Mutating a nanobody against a DUF5629 domain-containing protein

The target is a DUF5629 domain-containing protein from Gammaproteobacteria: MTTQRYLLDELETADMLEIDGLHAWRFELNENLLDQADLAAEADQPFASEDWVLAVESLDGRTRREWRFSYNAVMEAEPQADGESWRLTTGEGAYQLRCLGAVSASGEDE

Our starting binder is a nanobody, numbered sequentially along its chain: DVQLQASGGGSVQAGGSLRLSCVASQNFVFKRAAGWYRQVPGSQRERVALIYKGRTTYAGSVEGRFTISRDNAKNSIYLQMNNLKPEDSAVYYCRALFGIIYWGQGTQVTVSS

Co-folded model of the target and the binder:
């Protein structure tokens, strides 16, 4: 079975995010940019942008922390060996991101 | 400002059915990822159903019994819940992601044996 994972799809379906172990209080996707990317795909054209597509806010103690990631950074994100996290690299550094979804109540695995 | 209004909860006997509705105050809210979540006191909110890019997904515990649908003309999503079990008792929340995450207030579903 072929599975191509893209961070952007996980962001669009995530319940919450963790960035470098911090629980994101809030995150935002740039819908205008996503619409531009969709239009390019419909026209069979490549799309790249250094404009932000993901903004993340978290509280580190009493300090608000904010990150913005470009479309290119998100599309170039590398899935990690743990199968759960992604590595994003910018000019300011590398970051580990987890996209958290709802947990099934069935409890099937022993 | 964006508002999501969930409704359709109530009390029902096990084996019964309920249909939840969620209406958005703006027409863009349900254009992308949208879903239904539930929460019992003392537990984290769990995703029950999601609609994204024309596909639906469900928690294993409700698959085959619950159906999410979307009506863009009415700015609404729905959750049809059939063959309800006491374990389905919870507050149900609608949720949408468009730019940011929007949550509805919640509607109580109580299933008695």
């Amino acid at each position: 079975m072929t599975t191509q994972r893209y961070l952007l799809d996980e962001l669009e379906t995530a319940d919450m995010l963790e960035i470098d172990g911090l629980h994101a209080w809030r995150f935002e996707l740039n819908e205008n940019l996503l619409d531009q990317a969709d239009l390019a795909a419909e026209a069979d054209q490549p799309f790249a942008s250094e404009d932000w597509v993901l903004a993340v806010e978290s509280l580190d103690g009493r300090t608000r922390r904010e990150w913005r990631f470009s479309y290119n950074a998100v599309m170039e994100a590398e899935p990690q060996a743990d199968g759960e996290s992604w590595r994003l690299t910018t000019g300011e550094g590398a970051y580990q991101l987890r996209c958290l979804g709802a947990v099934s109540a069935s409890g099937e695995d022993e | 400002d964006v508002q999501l209004q969930a409704s359709g909860g109530g009390s029902v006997q096990a084996g019964g059915s309920l249909r939840l509705s969620c209406v958005a105050s703006q027409n863009f809210v349900f254009k992308r990822a949208a879903g239904w979540y539930r929460q019992v006191p003392g537990s984290q909110r769990e995703r029950v159903a999601l609609i994204y890019k024309g596909r639906t997904t469900y928690a294993g515990s409700v698959e085959g019994r619950f159906t999410i649908s979307r009506d863009n003309a009415k700015n609404s999503i729905y959750l049809q819940m059939n063959n309800l079990k006491p374990e389905d008792s919870a507050v149900y929340y609608c949720r949408a992601l468009f730019g940011i995450i929007y949550w509805g207030q919640g509607t109580q579903v109580t299933v008695s044996s």

All the structures and binding effects we discuss are computed predictions, not measurements.

Trial 1. R95Y probably improves binding, according to the prediction. In the binder's CDR3 loop, Arg95 forms a salt bridge with target Asp15 and a hydrogen bond to the backbone of target Ala14. Tyrosine keeps that hydrogen bond and rests against Asp15 instead. Binder Ala33, Leu50 and Trp103 also gain contact with target Thr13, Val103 and Asp15, respectively, so broader packing may outweigh the lost charge pair. This variant becomes the incumbent, our best design so far.

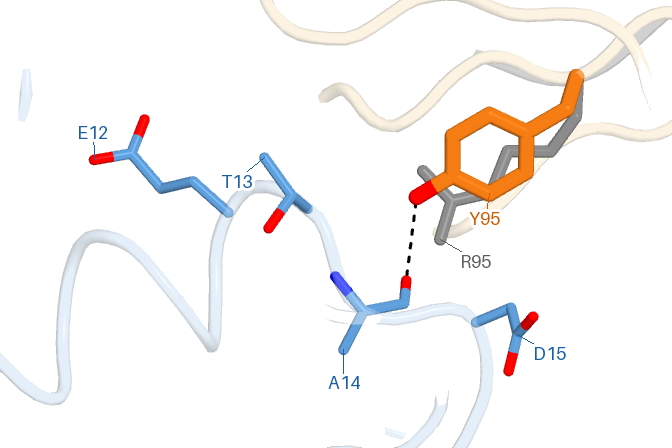
R95Y beside target Glu12, Thr13, Ala14 and Asp15, with the old side chain gray, the new one orange and target residues blue. The close-ups each come from a single predicted structure, whose polar contacts are dashed; only those that persist from model to model count as bonds in the text.

Trial 2. With K53E and G99K, the binder is predicted to hold the target far more loosely. In the incumbent, CDR2 Lys53 pairs with target Asp9, while the backbone of CDR3 Gly99 hydrogen-bonds to target Leu29 and Glu31. The variant has no reliable placement. Charge repulsion at 53 and crowding at 99 are both plausible causes.

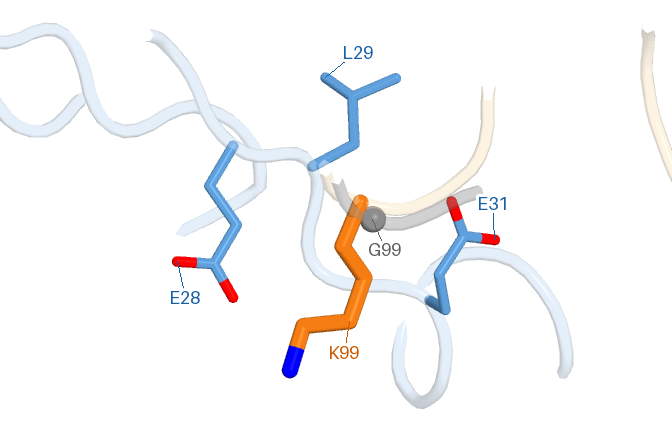
G99K overlaid on the earlier pose, near target Glu28, Leu29 and Glu31.

Trial 3. For F98L with I100Y, predicted affinity falls far below the incumbent's. CDR3 residues Phe98 and Ile100 originally lie against target Glu31 and Glu28. The variant docks differently, with Leu98 against target Asp9 and Glu12, and Tyr100 against target Tyr6 and Met75. The original pair may therefore help set the binder's orientation.

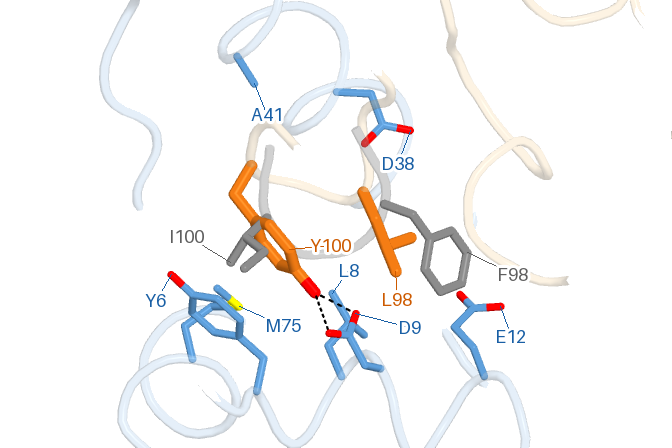
F98L and I100Y, with the old binder overlaid on the new pose, near target Tyr6, Asp9, Glu12 and Met75.

Trial 4. Y52S, Y58E and Y95E together are expected to impair binding severely. In the incumbent's CDR2, Tyr52 hydrogen-bonds to target Asp9 and Glu12, while Tyr58 has no lasting contact. Binder Tyr95 sits against target Asp15. No dependable complex emerges, perhaps because we remove aromatic packing while bringing negative charge to an acidic surface.

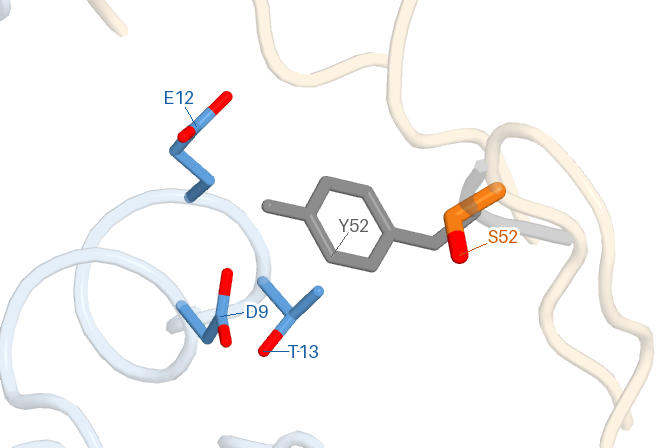
Y52S superimposed on the earlier pose, beside target Asp9, Glu12 and Thr13.

Trial 5. Once Y52F and L97I are in place, the modelled binder binds much more weakly. Phe52 still touches target Glu12 and Thr13, but lacks the hydroxyl for hydrogen bonding to Asp9 and Glu12. In CDR3, Leu97 reaches target Glu12, Phe27 and Leu29, whereas Ile97 meets Glu12 and Thr13. Binder Tyr95 and Trp103 also let go of target Asp15, and Tyr95 loses its bond to target Ala14. Even conservative mutations can unsettle their neighbours, though we cannot divide the blame here.

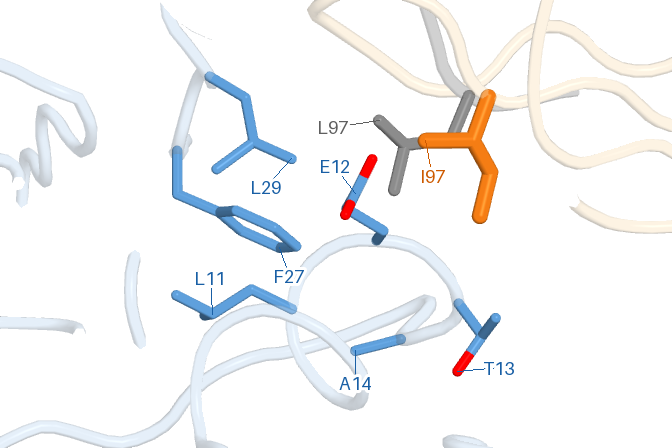
L97I among target Glu12, Thr13, Phe27 and Leu29.

Trial 6. The verdict on F28Y, Y95R and L97R: predicted affinity rises far above the incumbent's. Binder position 28, in CDR1, makes no stable contact before or after. Restoring Arg95 recovers the salt bridge to target Asp15, which framework Arg47 also regains. Arg97 gives up leucine's contact with target Leu29, but stays against Glu12 and Phe27 and hydrogen-bonds to the Phe27 backbone. Elsewhere, binder Arg32 and Tyr52 lose polar bonds to target Glu12, and binder Arg55 meets target Ser106. Arginine's long stem and positive tip plausibly suit this acidic surface, but the credit belongs to the whole set, which we carry forward.

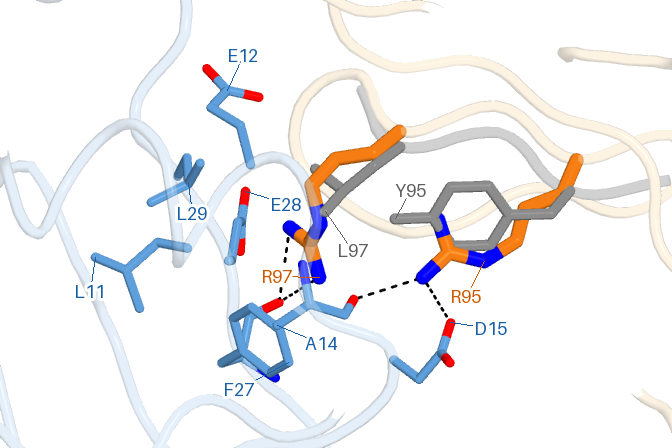
L97R and Y95R with target Glu12, Ala14, Asp15, Phe27 and Leu29.

Trial 7. R55I makes essentially no difference to predicted binding. In CDR2, Arg55 hydrogen-bonds to the backbone of target Ser104 and lies along Ala105 and Ser106. Isoleucine only grazes Ala105, while binder Leu50 picks up target Val103. The arginine's contacts with this loop seem dispensable, but without a gain we keep the incumbent.

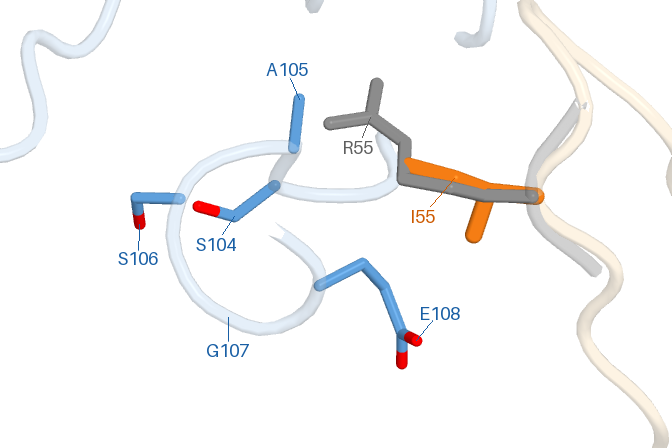
R55I alongside target residues Ser104 through Glu108.

Trial 8. Carrying T57R and F98L, the binder is predicted to bind more loosely. CDR2 Thr57 only brushes target Val103 and Gly107, whereas arginine settles against Val103 and bonds to the Ser104 backbone. Leu98 keeps phenylalanine's contact with target Glu31. However, binder Arg97 loses its hydrogen bond to target Phe27, so the gains in CDR2 may be outweighed by a less well seated CDR3.

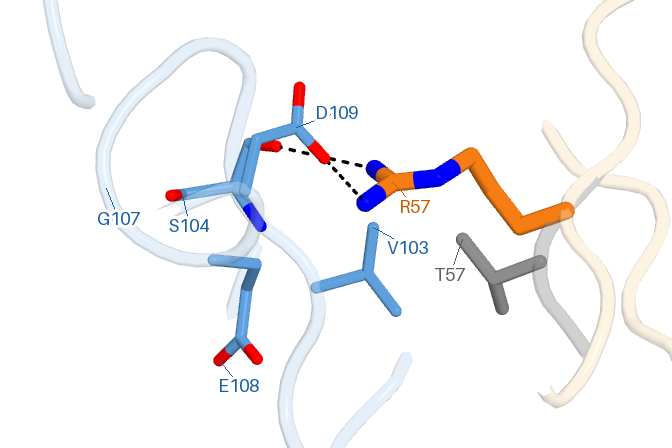
T57R near target Val103, Ser104 and Gly107.

Trial 9. For R95E, R97N and F98I, computed affinity drops sharply from the incumbent's. The original CDR3 side chains engage target Asp15, Phe27 and Glu31, respectively, and their replacements yield no trustworthy structure. A likely contributor is the loss of positive charge, with a glutamate now placed where it could repel Asp15.

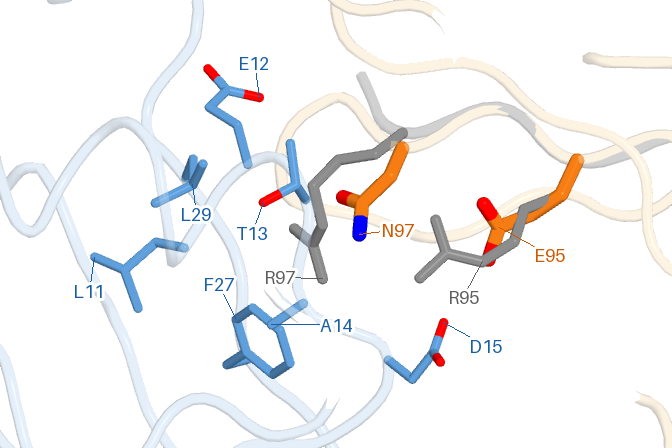
R97N and R95E overlaid on the earlier pose, near target Glu12, Asp15 and Phe27.

Trial 10. Y52P, G99A and I100M probably do great harm to binding, by the calculation. Proline removes the binder ring that covers target Asp9, Glu12 and Thr13. Alanine adds a methyl where the binder's backbone meets target Leu29, and methionine alters the side chain touching target Glu28. Any of these could matter, and the variant's position is too uncertain to tell us which.

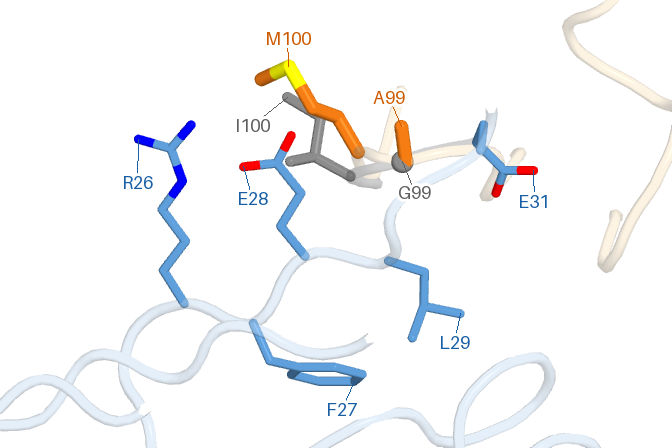
G99A and I100M superimposed on the earlier pose, beside target Glu28, Leu29 and Glu31.

Trial 11. With K31R and I101P, the binder is expected to grip less tightly. CDR1 Lys31 forms a salt bridge with target Asp35, which arginine fails to keep despite having the same charge. In CDR3, Ile101 skims target Asp15, and proline has no persistent contact. Binder Arg32 and Tyr52 regain polar bonds to target Glu12, but apparently these do not make up for the missing bridge or a stiffer backbone.

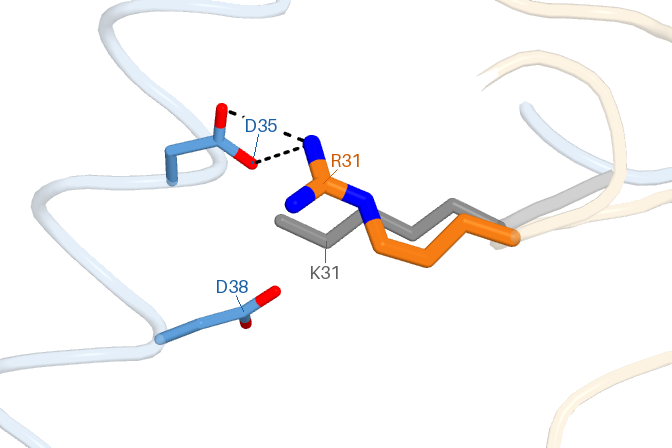
K31R with target Asp35 and Asp38.

Trial 12. The verdict on T57L, G99Y and I100F: predicted affinity is greatly diminished. In the incumbent, Thr57 lightly touches target Val103, Gly99 pairs backbone to backbone with target Leu29, and Ile100 leans on target Glu28. The variant finds no convincing docking. Adjacent aromatic rings may be too bulky for that close backbone approach.

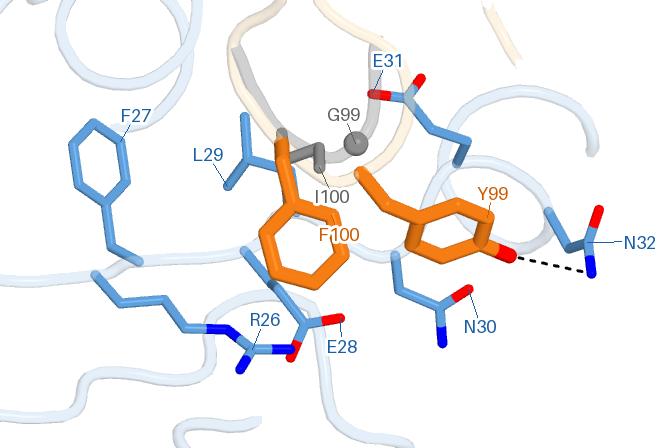
G99Y and I100F beside target residues Arg26 through Asn32.

Trial 13. T57E with R97G is predicted to weaken binding drastically. Glycine removes the binder side chain that lies against target Glu12 and Phe27, while glutamate puts a charge near the nonpolar target Val103. Both make the binder more negative, which should be unfavorable here, although there is no reliable complex to inspect.

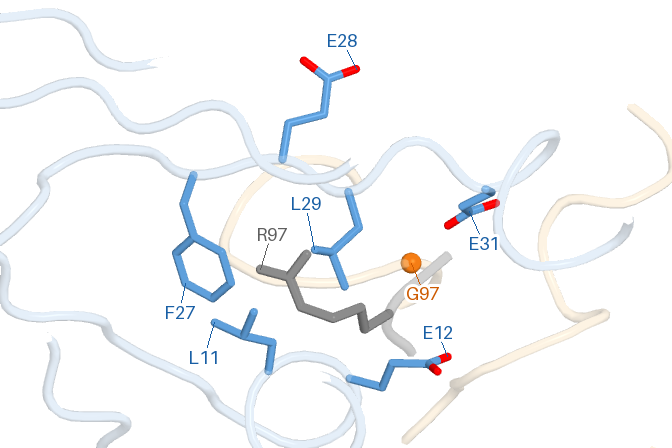
R97G near target Leu11, Glu12, Phe27 and Leu29.

Trial 14. Once G99P is introduced, the modelled binder holds on far more loosely. Proline preserves the backbone pairing with target Leu29 but loses glycine's hydrogen bond to target Glu31, consistent with its lack of an amide hydrogen. Binder Arg32 also loses its salt bridge to Glu31, and new bonds to target Leu11 and Glu12 do not compensate. This isolated mutation suggests that glycine's small size and available backbone matter, which fits the other replacements at 99.

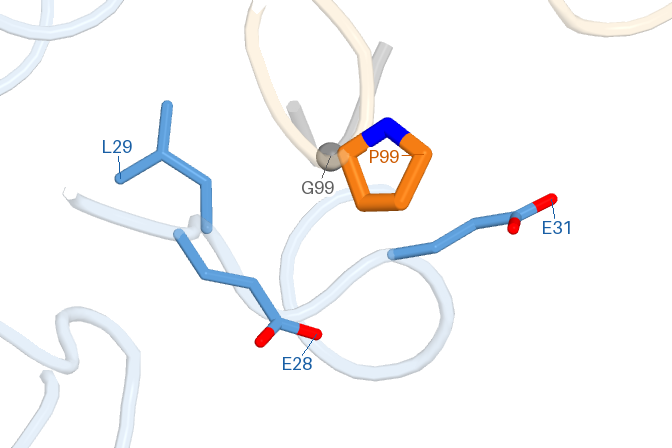
G99P with target Glu28, Leu29 and Glu31.

Trial 15. For F98R with I101T, predicted affinity is lower than the incumbent's. Arg98 stays against target Glu31 and adds salt bridges to Glu31 and Asp35. Meanwhile, Thr101 loses isoleucine's faint contact with target Asp15, and binder Arg95 loses its bridge to that residue. The contacts do not clearly explain the decline, but they caution us that added charge pairs need not help.

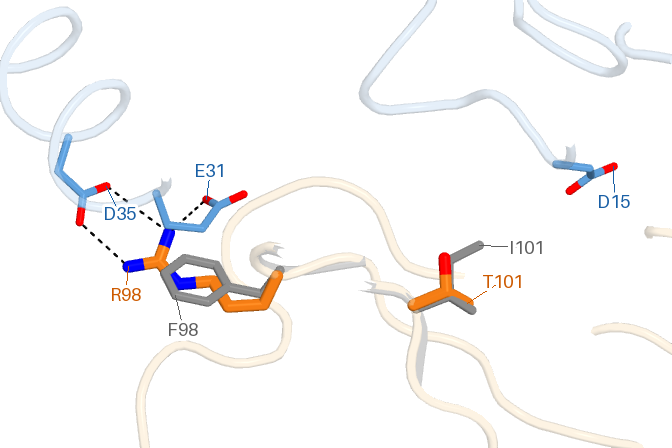
F98R and I101T near target Asp15, Glu31 and Asp35.

Trial 16. L50V and F98Y probably impair binding, as modelled. In CDR2, Leu50 rests on target Thr13, whereas the shorter valine touches target Val103 instead. Tyr98 retains the contact with target Glu31 and adds a hydrogen bond to Asp35. Losing the packing at Thr13 may cost more than that bond returns, though neither mutation is tested alone.

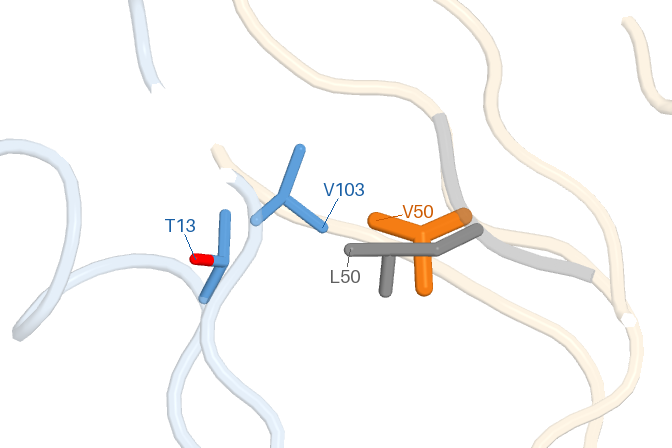
L50V with target Thr13 and Val103.

Trial 17. With T57Y and I101V, the binder is predicted to bind more tightly. Where Thr57 merely grazes the target, tyrosine makes a real contact with target Val103, plausibly because its ring offers more nonpolar surface. Val101 has no lasting contact, so isoleucine's light touch on target Asp15 disappears. The pair comes out ahead even though binder Arg95 loses its salt bridge to Asp15, and both mutations enter the incumbent.

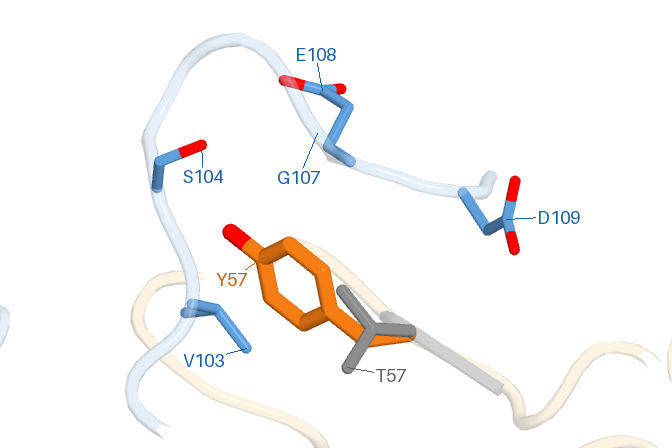
T57Y near target Val103, Ser104 and Gly107.

Trial 18. The verdict on G54D: predicted affinity stays about level with the incumbent's. Neither glycine nor aspartate at this CDR2 position engages the target steadily, which may be why the negative charge is tolerated. We keep Gly54.

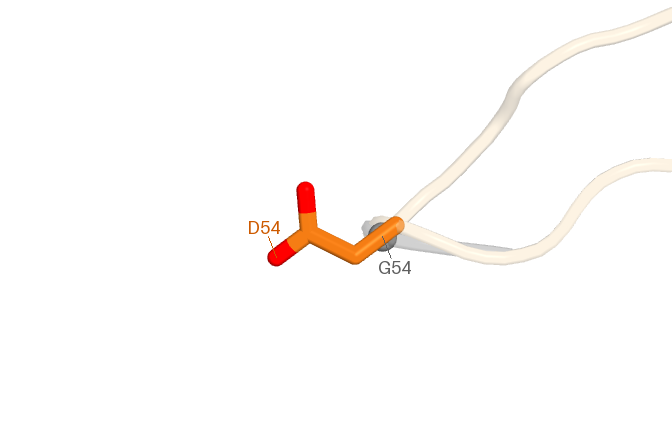
G54D, with no target residue close enough to be drawn.

The best design overall comes from trial 17, and its predicted binding is far better than that of the start. It carries F28Y, T57Y, L97R and I101V, with position 95 back at its original arginine.

Its sequence is: DVQLQASGGGSVQAGGSLRLSCVASQNYVFKRAAGWYRQVPGSQRERVALIYKGRTYYAGSVEGRFTISRDNAKNSIYLQMNNLKPEDSAVYYCRARFGIVYWGQGTQVTVSS

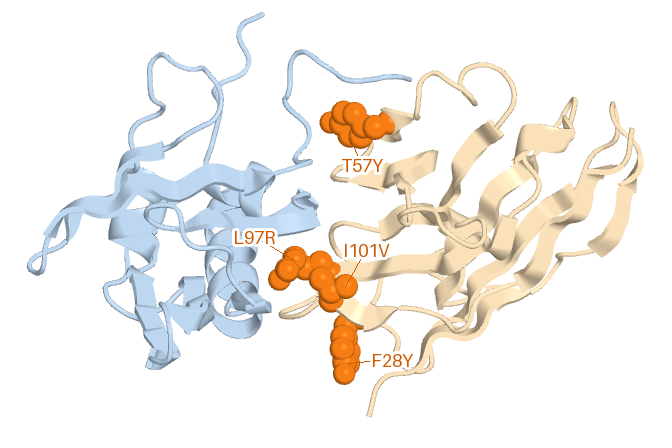
The final complex, with the target pale blue, the binder pale orange and side chains that differ from the start as orange spheres.

So what does this target want? The predictions favor positive side chains placed against its acidic surface. Binder Lys31 pairs with target Asp35, binder Arg32 with target Glu31, Asp35 and Asp38, binder Arg47 with target Asp15, and binder Lys53 with target Asp9. In CDR3, they favor long hydrogen-bond donors that reach the target's backbone: arginine or tyrosine at 95 for Ala14, and arginine at 97 for Phe27.

They also favor aromatic and nonpolar packing. On the binder, that means Tyr37 at target Asp15, Tyr52 at target Asp9 and Glu12, Leu50 and Tyr57 at target Val103, and Phe98 and Ile100 at target Glu31 and Glu28. Between those last two, Gly99 lets the backbones pair. Many of these preferences rest on grouped mutations or on contacts alone, while binder positions 54 and 55 each tolerate the single change tried.

The predictions argue against replacing binder Gly99, stripping Tyr52 of its hydroxyl or ring, exchanging Phe98 even for extra polar bonds, and putting acidic side chains opposite the target's own.